# Reading a nanobody interface on a DUF4258 protein

The surface covered here is formed mainly by two helical stretches and nearby loops of a DUF4258 domain-containing protein from Planctomycetota. The binder is a nanobody, with three variable loops (CDR1 to CDR3) set in a framework. All structures and binding outcomes below are predictions, with no experiment behind them.

Target sequence: MQLFQKLKTLVFEERYVIGQHASERLEERGMMEWQAVVGLANGVLLKERLDAQPNPIIEVSQILEDGTRVKAVWSYLGNSGFAKLVTVHYFDEE

Starting nanobody: QVQLVESGGGLVQAGGSLRLSCAASGSISRIYLGGWYRQAPGKQRELVAAILGRGRTIYADSVKGRFTLSRDNAKNTVYLQMNSLKPEDTAVYYCNVFSDDTYWGQGTQVTVSS

The two are predicted to dock like this:
């Protein structure tokens, strides 16, 4: 839970980057970066993986504006102190 | 304990204006995200506007240019100025805030008559 709160605070302080893979996944469905950002506020934490390599991550269930349900993977970049959106997974692809 | 108190809703004629307020009571350190959602009968709740901790604002396309979101950090209050209102803006408007946790307001009705 502590990593989840930390990452939300970083994201809302605009201390985040969108990873290239995440950007491509968003563009495939016509989704905008801000949807992933704002959607984190009401997201449901699925997992924290403090031991993930190279950086700790969270997996969060989010519902986008059009009702599309996604699993977002956010990491904490220890070197910079920024959050990174690593990827999104669309539940209708499973 | 934090409570969100919404005010400013009501009935207004098309083309009119309303100002919604959402005041966070209790002990909070800072609002990192504040905003408004709305839900019309039979429809899903949708984002109207959000303001981030450093002041970036995000608006739904349907309200850009007509609505302005602002925040008063000293009062822990988020405002939505709604101008040029249309009947399709009719909905229950919900305040949503993240600080130490996520909070929702109880909703305030906005009705725009033609």
């Amino acid at each position: 839970m502590q990593l989840f709160q930390k990452l939300k605070t970083l994201v809302f302080e605009e201390r985040y980057v969108i990873g290239q893979h995440a950007s491509e996944r968003l563009e495939e469905r016509g989704m905008m970066e801000w949807q992933a950002v704002v959607g984190l506020a009401n997201g449901v934490l699925l997992k924290e993986r403090l031991d993930a390599q190279p950086n700790p991550i969270i997996e969060v269930s989010q519902i986008l504006e059009d009702g599309t349900r996604v699993k977002a993977v956010w990491s904490y970049l220890g070197n910079s102190g920024f959050a990174k959106l690593v990827t999104v997974h669309y539940f209708d692809e499973e | 304990q934090v409570q969100l108190v919404e005010s400013g809703g009501g009935l207004v004629q098309a083309g009119g204006s309303l100002r919604l307020s959402c005041a966070a009571s209790g002990s909070i350190s800072r609002i990192y995200l504040g905003g408004w959602y709305r839900q019309a009968p039979g429809k899903q709740r949708e984002l109207v506007a959000a303001i981030l901790g450093r002041g970036r604002t995000i608006y739904a396309d349907s309200v850009k240019g007509r609505f302005t979101l602002s925040r008063d950090n000293a009062k822990n209050t988020v405002y939505l100025q709604m101008n040029s209102l249309k009947p399709e803006d009719t909905a229950v408007y919900y305040c949503n805030v993240f600080s130490d946790d996520t909070y929702w307001g109880q909703g305030t009705q906005v009705t725009v008559s033609s």

Residues are numbered sequentially along each chain, not by an antibody scheme. Every swap is in the binder, and each round is compared with the parent sequence, the best design up to that point.

## Round 1

Q: The binder's R30, in CDR1, forms a salt bridge with the target's E13. What does R30H do?

A: Predicted binding is far weaker, and the swap is dropped. The variant has no reliable docked position. Histidine is shorter and mostly uncharged, so it probably cannot maintain the salt bridge.

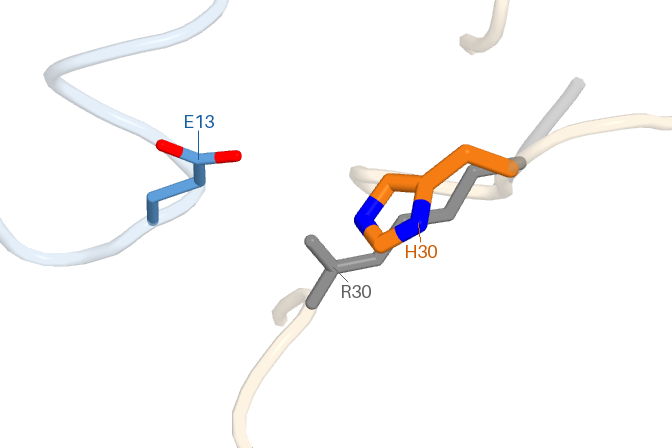
R30H beside target E13, with the old side chain gray, the new one orange and target residues blue. Each close-up shows one of several predicted models, with close polar atoms joined by dashes; a bond that most other predictions lack is treated as absent in the text.

## Round 2

Q: In CDR1, I28 makes no lasting contact and L33 rests on the target's F12. In CDR3, T102 hydrogen-bonds to the backbone of target A41. How do I28V, L33F and T102V fare together?

A: The calculation strongly disfavors them, so the parent sequence stays. No dependable complex emerges. Valine lacks threonine's hydrogen-bonding hydroxyl and phenylalanine may crowd F12, but no single swap can be blamed.

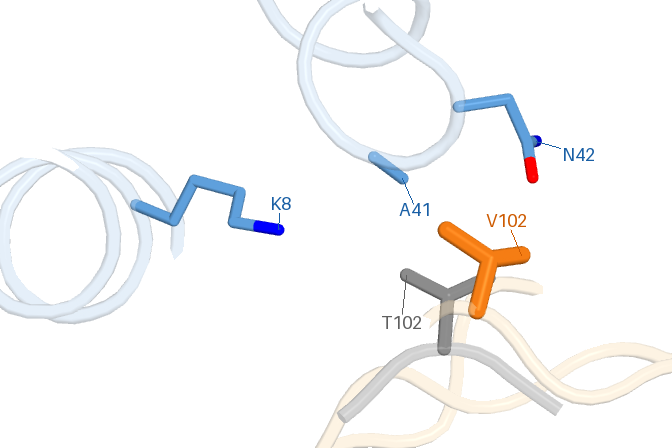
T102V overlaid on the parent's pose, with target K8, A41 and N42.

## Round 3

Q: What happens when R30Y puts an aromatic ring in place of the arginine paired with target E13?

A: The swap is predicted to be severely damaging and is discarded. The binder's placement becomes uncertain. Tyrosine can donate a hydrogen bond but has no positive charge, so this result, like that for histidine, suggests that the charge pairing matters.

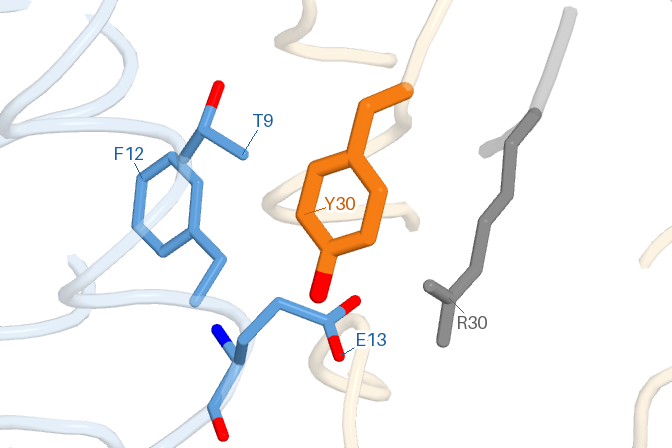
R30Y overlaid on the parent's pose, with target T9, F12 and E13.

## Round 4

Q: The binder's Y32 lies against target T9, F12 and E13, L33 against F12, and CDR2's L52 against E14. What follows from Y32F, L33W and L52K?

A: The modelled interaction gets much weaker, and none is kept. There is no trustworthy structure to inspect. Lysine might seem suited to acidic E14, while tryptophan may be too bulky beside F12, but their effects cannot be separated from each other or from the lost hydroxyl.

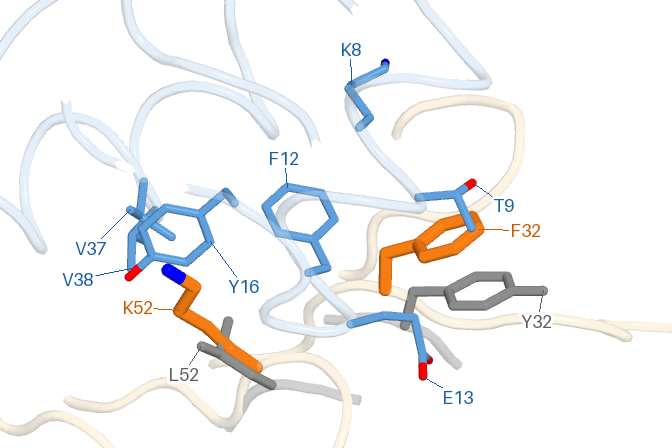
Y32F and L52K overlaid on the parent's pose, with target K8, T9, F12, E13, Y16, V37 and V38.

## Round 5

Q: L52 touches target E14, R54 lies along E13 and E14 and hydrogen-bonds to the E13 backbone, and CDR3's D100 only grazes Q5. What is the effect of L52I, R54S and D100N?

A: The set is heavily disfavored by the calculation, leaving the parent sequence unchanged. The variant finds no convincing position. A small serine and a differently branched isoleucine could loosen CDR2's fit around E14, though the individual contributions are unknown.

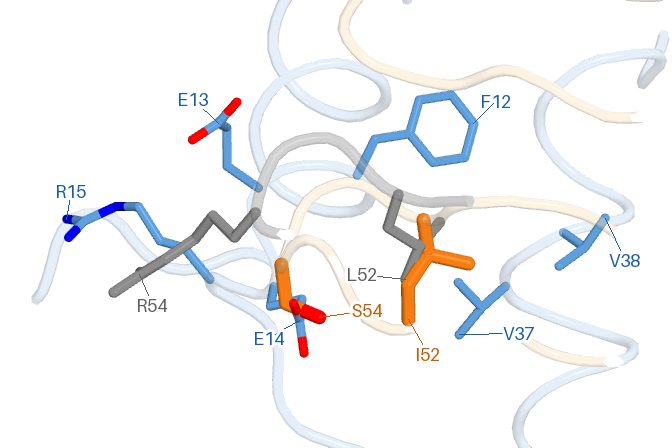
L52I and R54S overlaid on the parent's pose, with target F12, E13, E14, R15, V37 and V38.

## Round 6

Q: In CDR2, R56 hydrogen-bonds to target Y16 and forms a salt bridge with E33, while I58 rests on W34. CDR3's F98 contacts Q5, K8 and F12. How do R56N, I58R and F98W fare?

A: Predicted binding is stronger, and all three enter the parent sequence. N56 trades the old partners for packing and a hydrogen bond with E14, R58 still rests on W34, and W98 spans K8, T9, F12 and A41.

Elsewhere, the binder's L33 reaches V38, Q44 bonds to the G67 backbone, and R54 gains a backbone hydrogen bond to E14, while Y32 leaves F12. The larger tryptophan may bridge the helices better, but the credit belongs to the group.

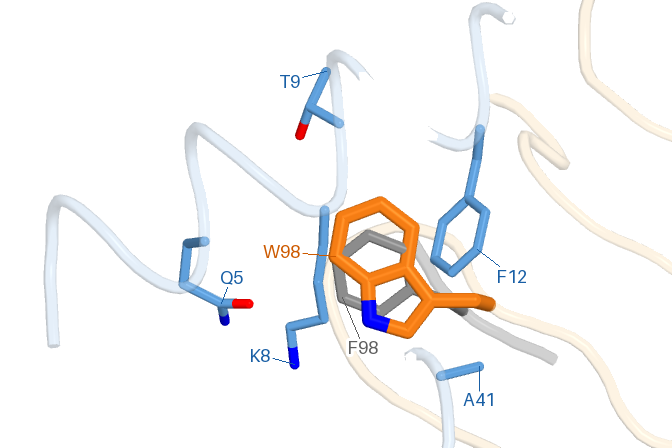
F98W with target Q5, K8, T9, F12 and A41.

## Round 7

Q: R30 pairs with target E13, R58 lies on W34, and W98 covers K8, T9, F12 and A41. What do R30N, R58I and W98F do?

A: They are predicted to be very damaging and are set aside. The binding arrangement is left unresolved. Neutral asparagine cannot form the salt bridge, in keeping with earlier results at position 30, although the two reversions may also contribute.

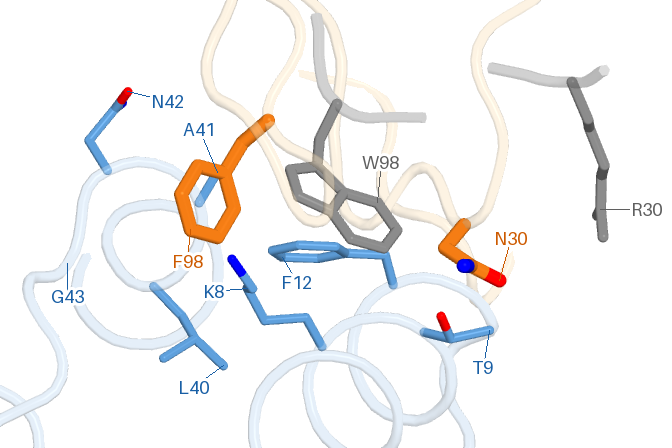
W98F and R30N overlaid on the parent's pose, with target K8, T9, F12, L40, A41, N42 and G43.

## Round 8

Q: The binder's L33 now nestles against target F12 and V38. What does its isomer do in L33I?

A: Predicted binding becomes much weaker, so leucine stays. No reliable binding geometry is found. Isoleucine is just as large and hydrophobic but branches nearer the backbone, which suggests that this spot demands a particular shape.

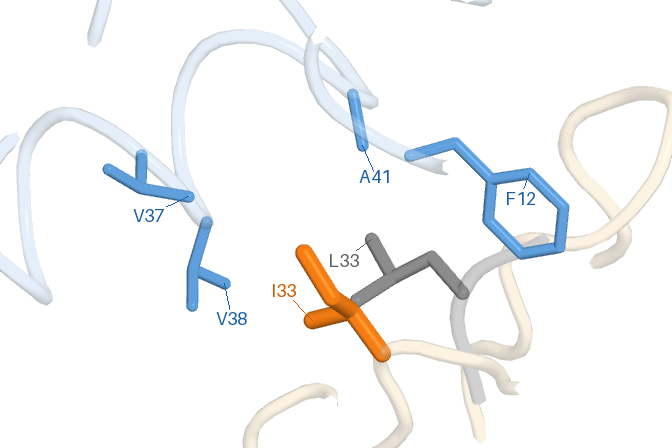
L33I with target F12, V37, V38 and A41.

## Round 9

Q: R54 hydrogen-bonds to the target's E13 backbone, packs against E14 and bonds to it through the main chain, and sits near positively charged R15. How does R54L fare?

A: It is predicted to be tolerated, with little change, and the parent sequence keeps arginine. Leucine preserves both kinds of E14 contact. Losing the E13 bond may be offset by relief from repulsion with R15.

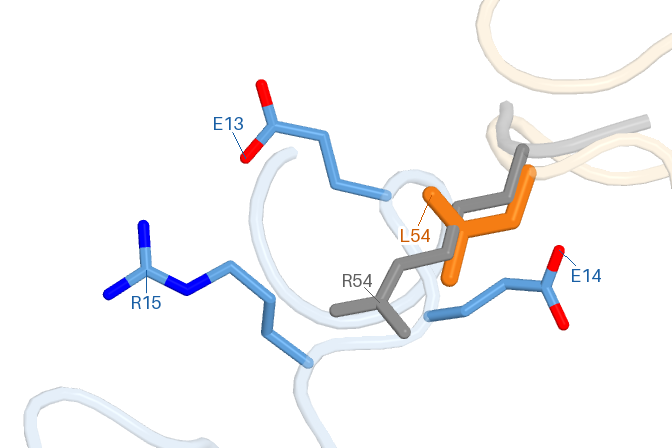
R54L with target E13, E14 and R15.

## Round 10

Q: CDR2's G55 brushes target E14, R58 rests on W34, and W98 contacts K8, T9, F12 and A41. What comes of G55Y, R58I and W98F?

A: The calculation disfavors them by a wide margin, and they are dropped. The complex cannot be modelled with confidence. Tyrosine may hinder a turn that glycine makes easily, but the same two reversions appeared in round 7 and could share responsibility.

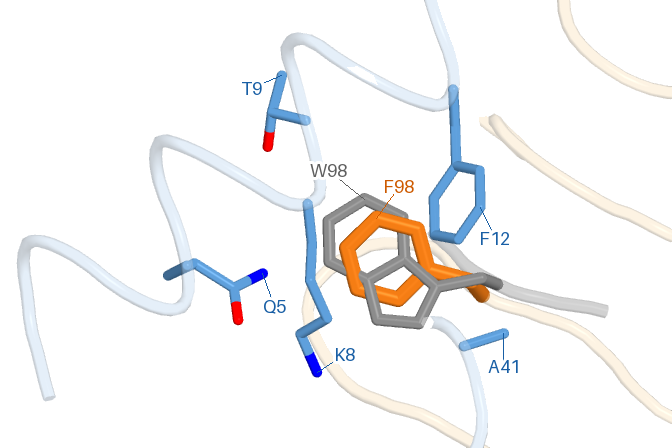
W98F with target Q5, K8, T9, F12 and A41.

## Round 11

Q: In the parent sequence, D100 makes a backbone hydrogen bond with target Q5. What is the result of D100Y?

A: The swap is predicted to be advantageous and is carried forward. Y100 keeps the same bond and adds no clear contact, so the contacts do not explain the gain. One possibility is that a neutral side chain costs less to strip of water at the interface edge.

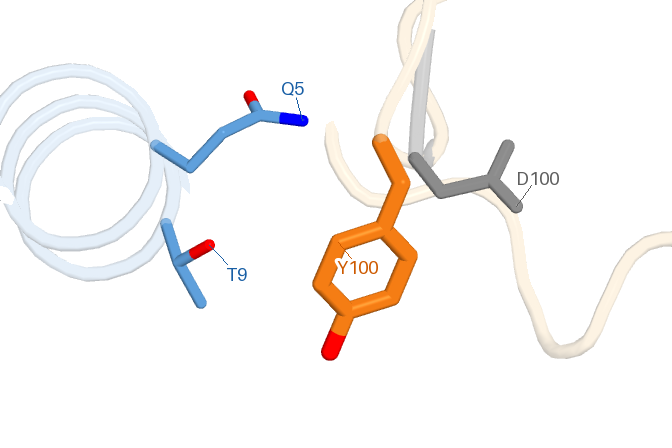
D100Y with target Q5 and T9.

## Round 12

Q: CDR2's G53 is hydrogen-bonded to target F12, backbone to backbone. What does adding a methyl group with G53A do?

A: The modelled interaction is essentially unchanged, and glycine is retained. Alanine keeps the F12 bond and also touches E13. There seems to be room for a methyl group, but little to gain from it.

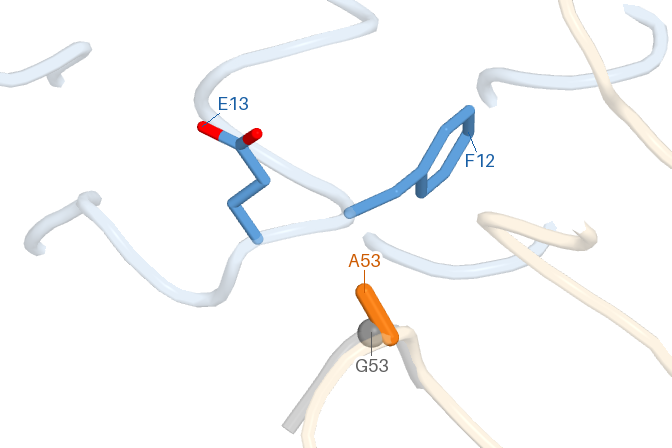
G53A with target F12 and E13.

## Round 13

Q: The binder's N56 lies against target E14 and hydrogen-bonds to it. How does N56D fare?

A: The calculation neither favors nor disfavors it, so the parent sequence stands. Aspartate still touches E14, but loses the hydrogen bond and brings two negative charges together. The contacts would suggest a penalty; perhaps exposure to water softens the repulsion.

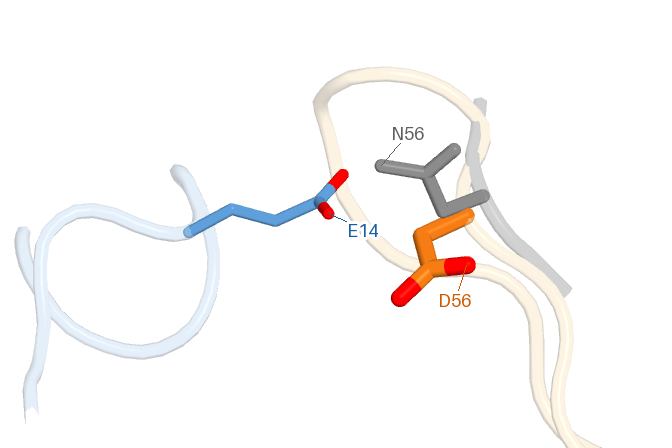
N56D with target E14.

## Round 14

Q: What happens when N56T replaces that same asparagine, packed and hydrogen-bonded against target E14, with threonine?

A: The modelled interaction gets stronger, and T56 joins the parent sequence. It bonds to E14 through both side chain and backbone. The binder's G55 also gains a backbone bond to E14, while Q44 loses its bond to G67. Since aspartate gave up the side-chain bond at no evident cost, the benefit probably comes from a loop shape that presents its backbone to E14.

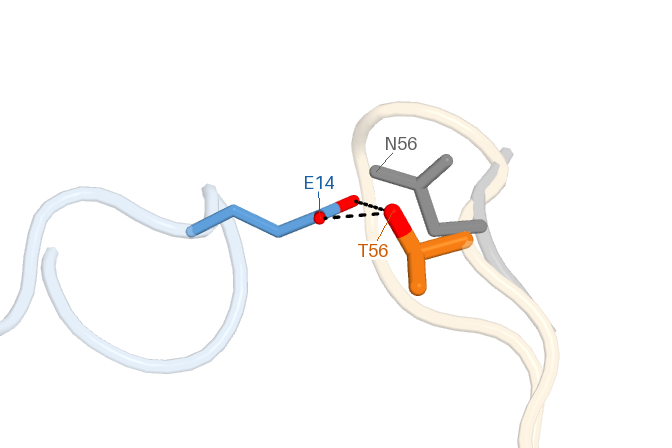
N56T with target E14.

## Round 15

Q: R58 rests on target W34, Y100 makes a backbone bond with Q5, and T102 bonds to the A41 backbone. What do R58I, Y100R and T102V do?

A: Predicted binding is weaker, and the swaps are not adopted. I58 and R100 preserve the W34 and Q5 contacts, but V102 only skims A41 and N42. The binder's Y32 gains contact with T9 and L52 with V37, while framework L47 loses Q35. The missing threonine hydroxyl is a plausible cause, though it is not tested alone.

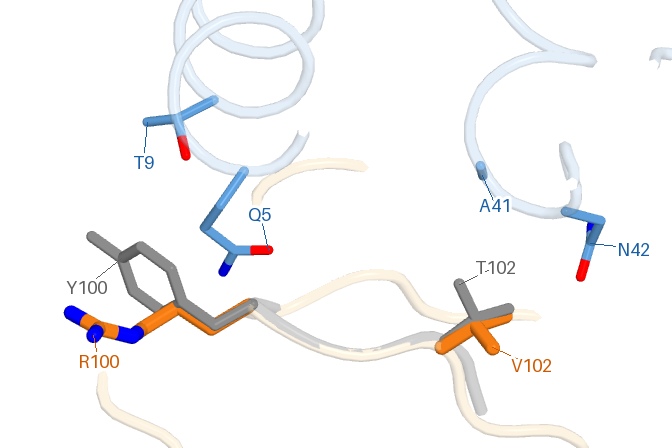
Y100R and T102V with target Q5, T9, A41 and N42.

## Round 16

Q: L33 sits against target F12 and V38. What is the effect of L33Y?

A: It is strongly disfavored by the calculation, and leucine remains. Y33 touches F12, V38 and A41, and Y32 gains T9 and F12. However, L47 loses its Q35 contact and backbone bond to E65, and G55 loses its bond to E14. The ring probably shifts the binder out of place. Together with isoleucine, it points to a tight requirement for shape.

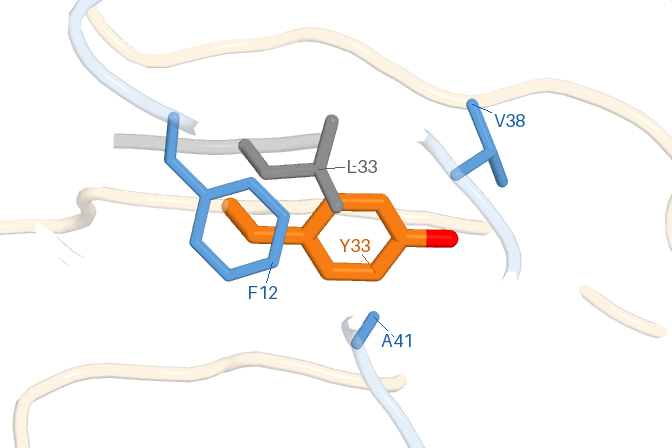
L33Y with target F12, V38 and A41.

## What this target wants

The best design comes from round 14 and differs from the start by R56T, I58R, F98W and D100Y. Its interface is modelled with confidence, and its predicted binding is far stronger than that of the starting nanobody.

Final sequence: QVQLVESGGGLVQAGGSLRLSCAASGSISRIYLGGWYRQAPGKQRELVAAILGRGTTRYADSVKGRFTLSRDNAKNTVYLQMNSLKPEDTAVYYCNVWSYDTYWGQGTQVTVSS

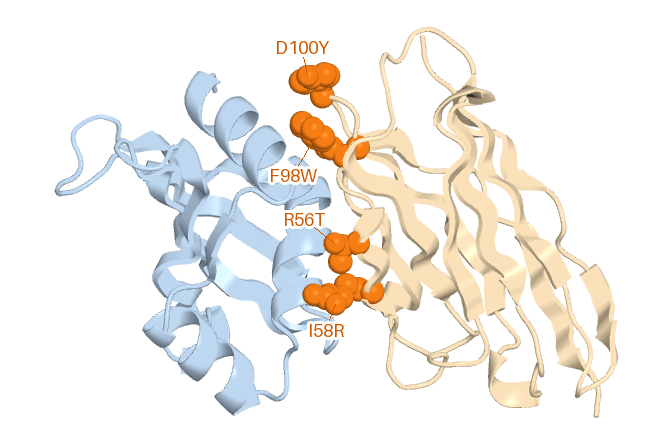
The whole final complex, with the target pale blue, the binder pale orange and side chains that differ from the start as orange spheres.

The predictions favor a closely fitted hydrophobic center, with binder L33 on target F12 and V38, and W98 across K8, T9, F12 and A41. Binder L47, A50 and R58 extend the packing over W34 and V38. The support for W98 and R58 comes only from combined swaps.

Around that center, the predictions favor arginine at binder position 30 for target E13, and a CDR2 backbone that bonds to F12 and E14, helped by threonine at 56. Tyrosine is preferred to aspartate at 100. Binder T102 bonds to target A41, and Y37, N96 and W104 to N42, though none is tested alone. Position 53 accepts alanine and 54 accepts leucine.

The changes to avoid, by these predictions, are removing the positive charge at 30 and replacing leucine at 33 with isoleucine or an aromatic ring, even one that touches more of the target.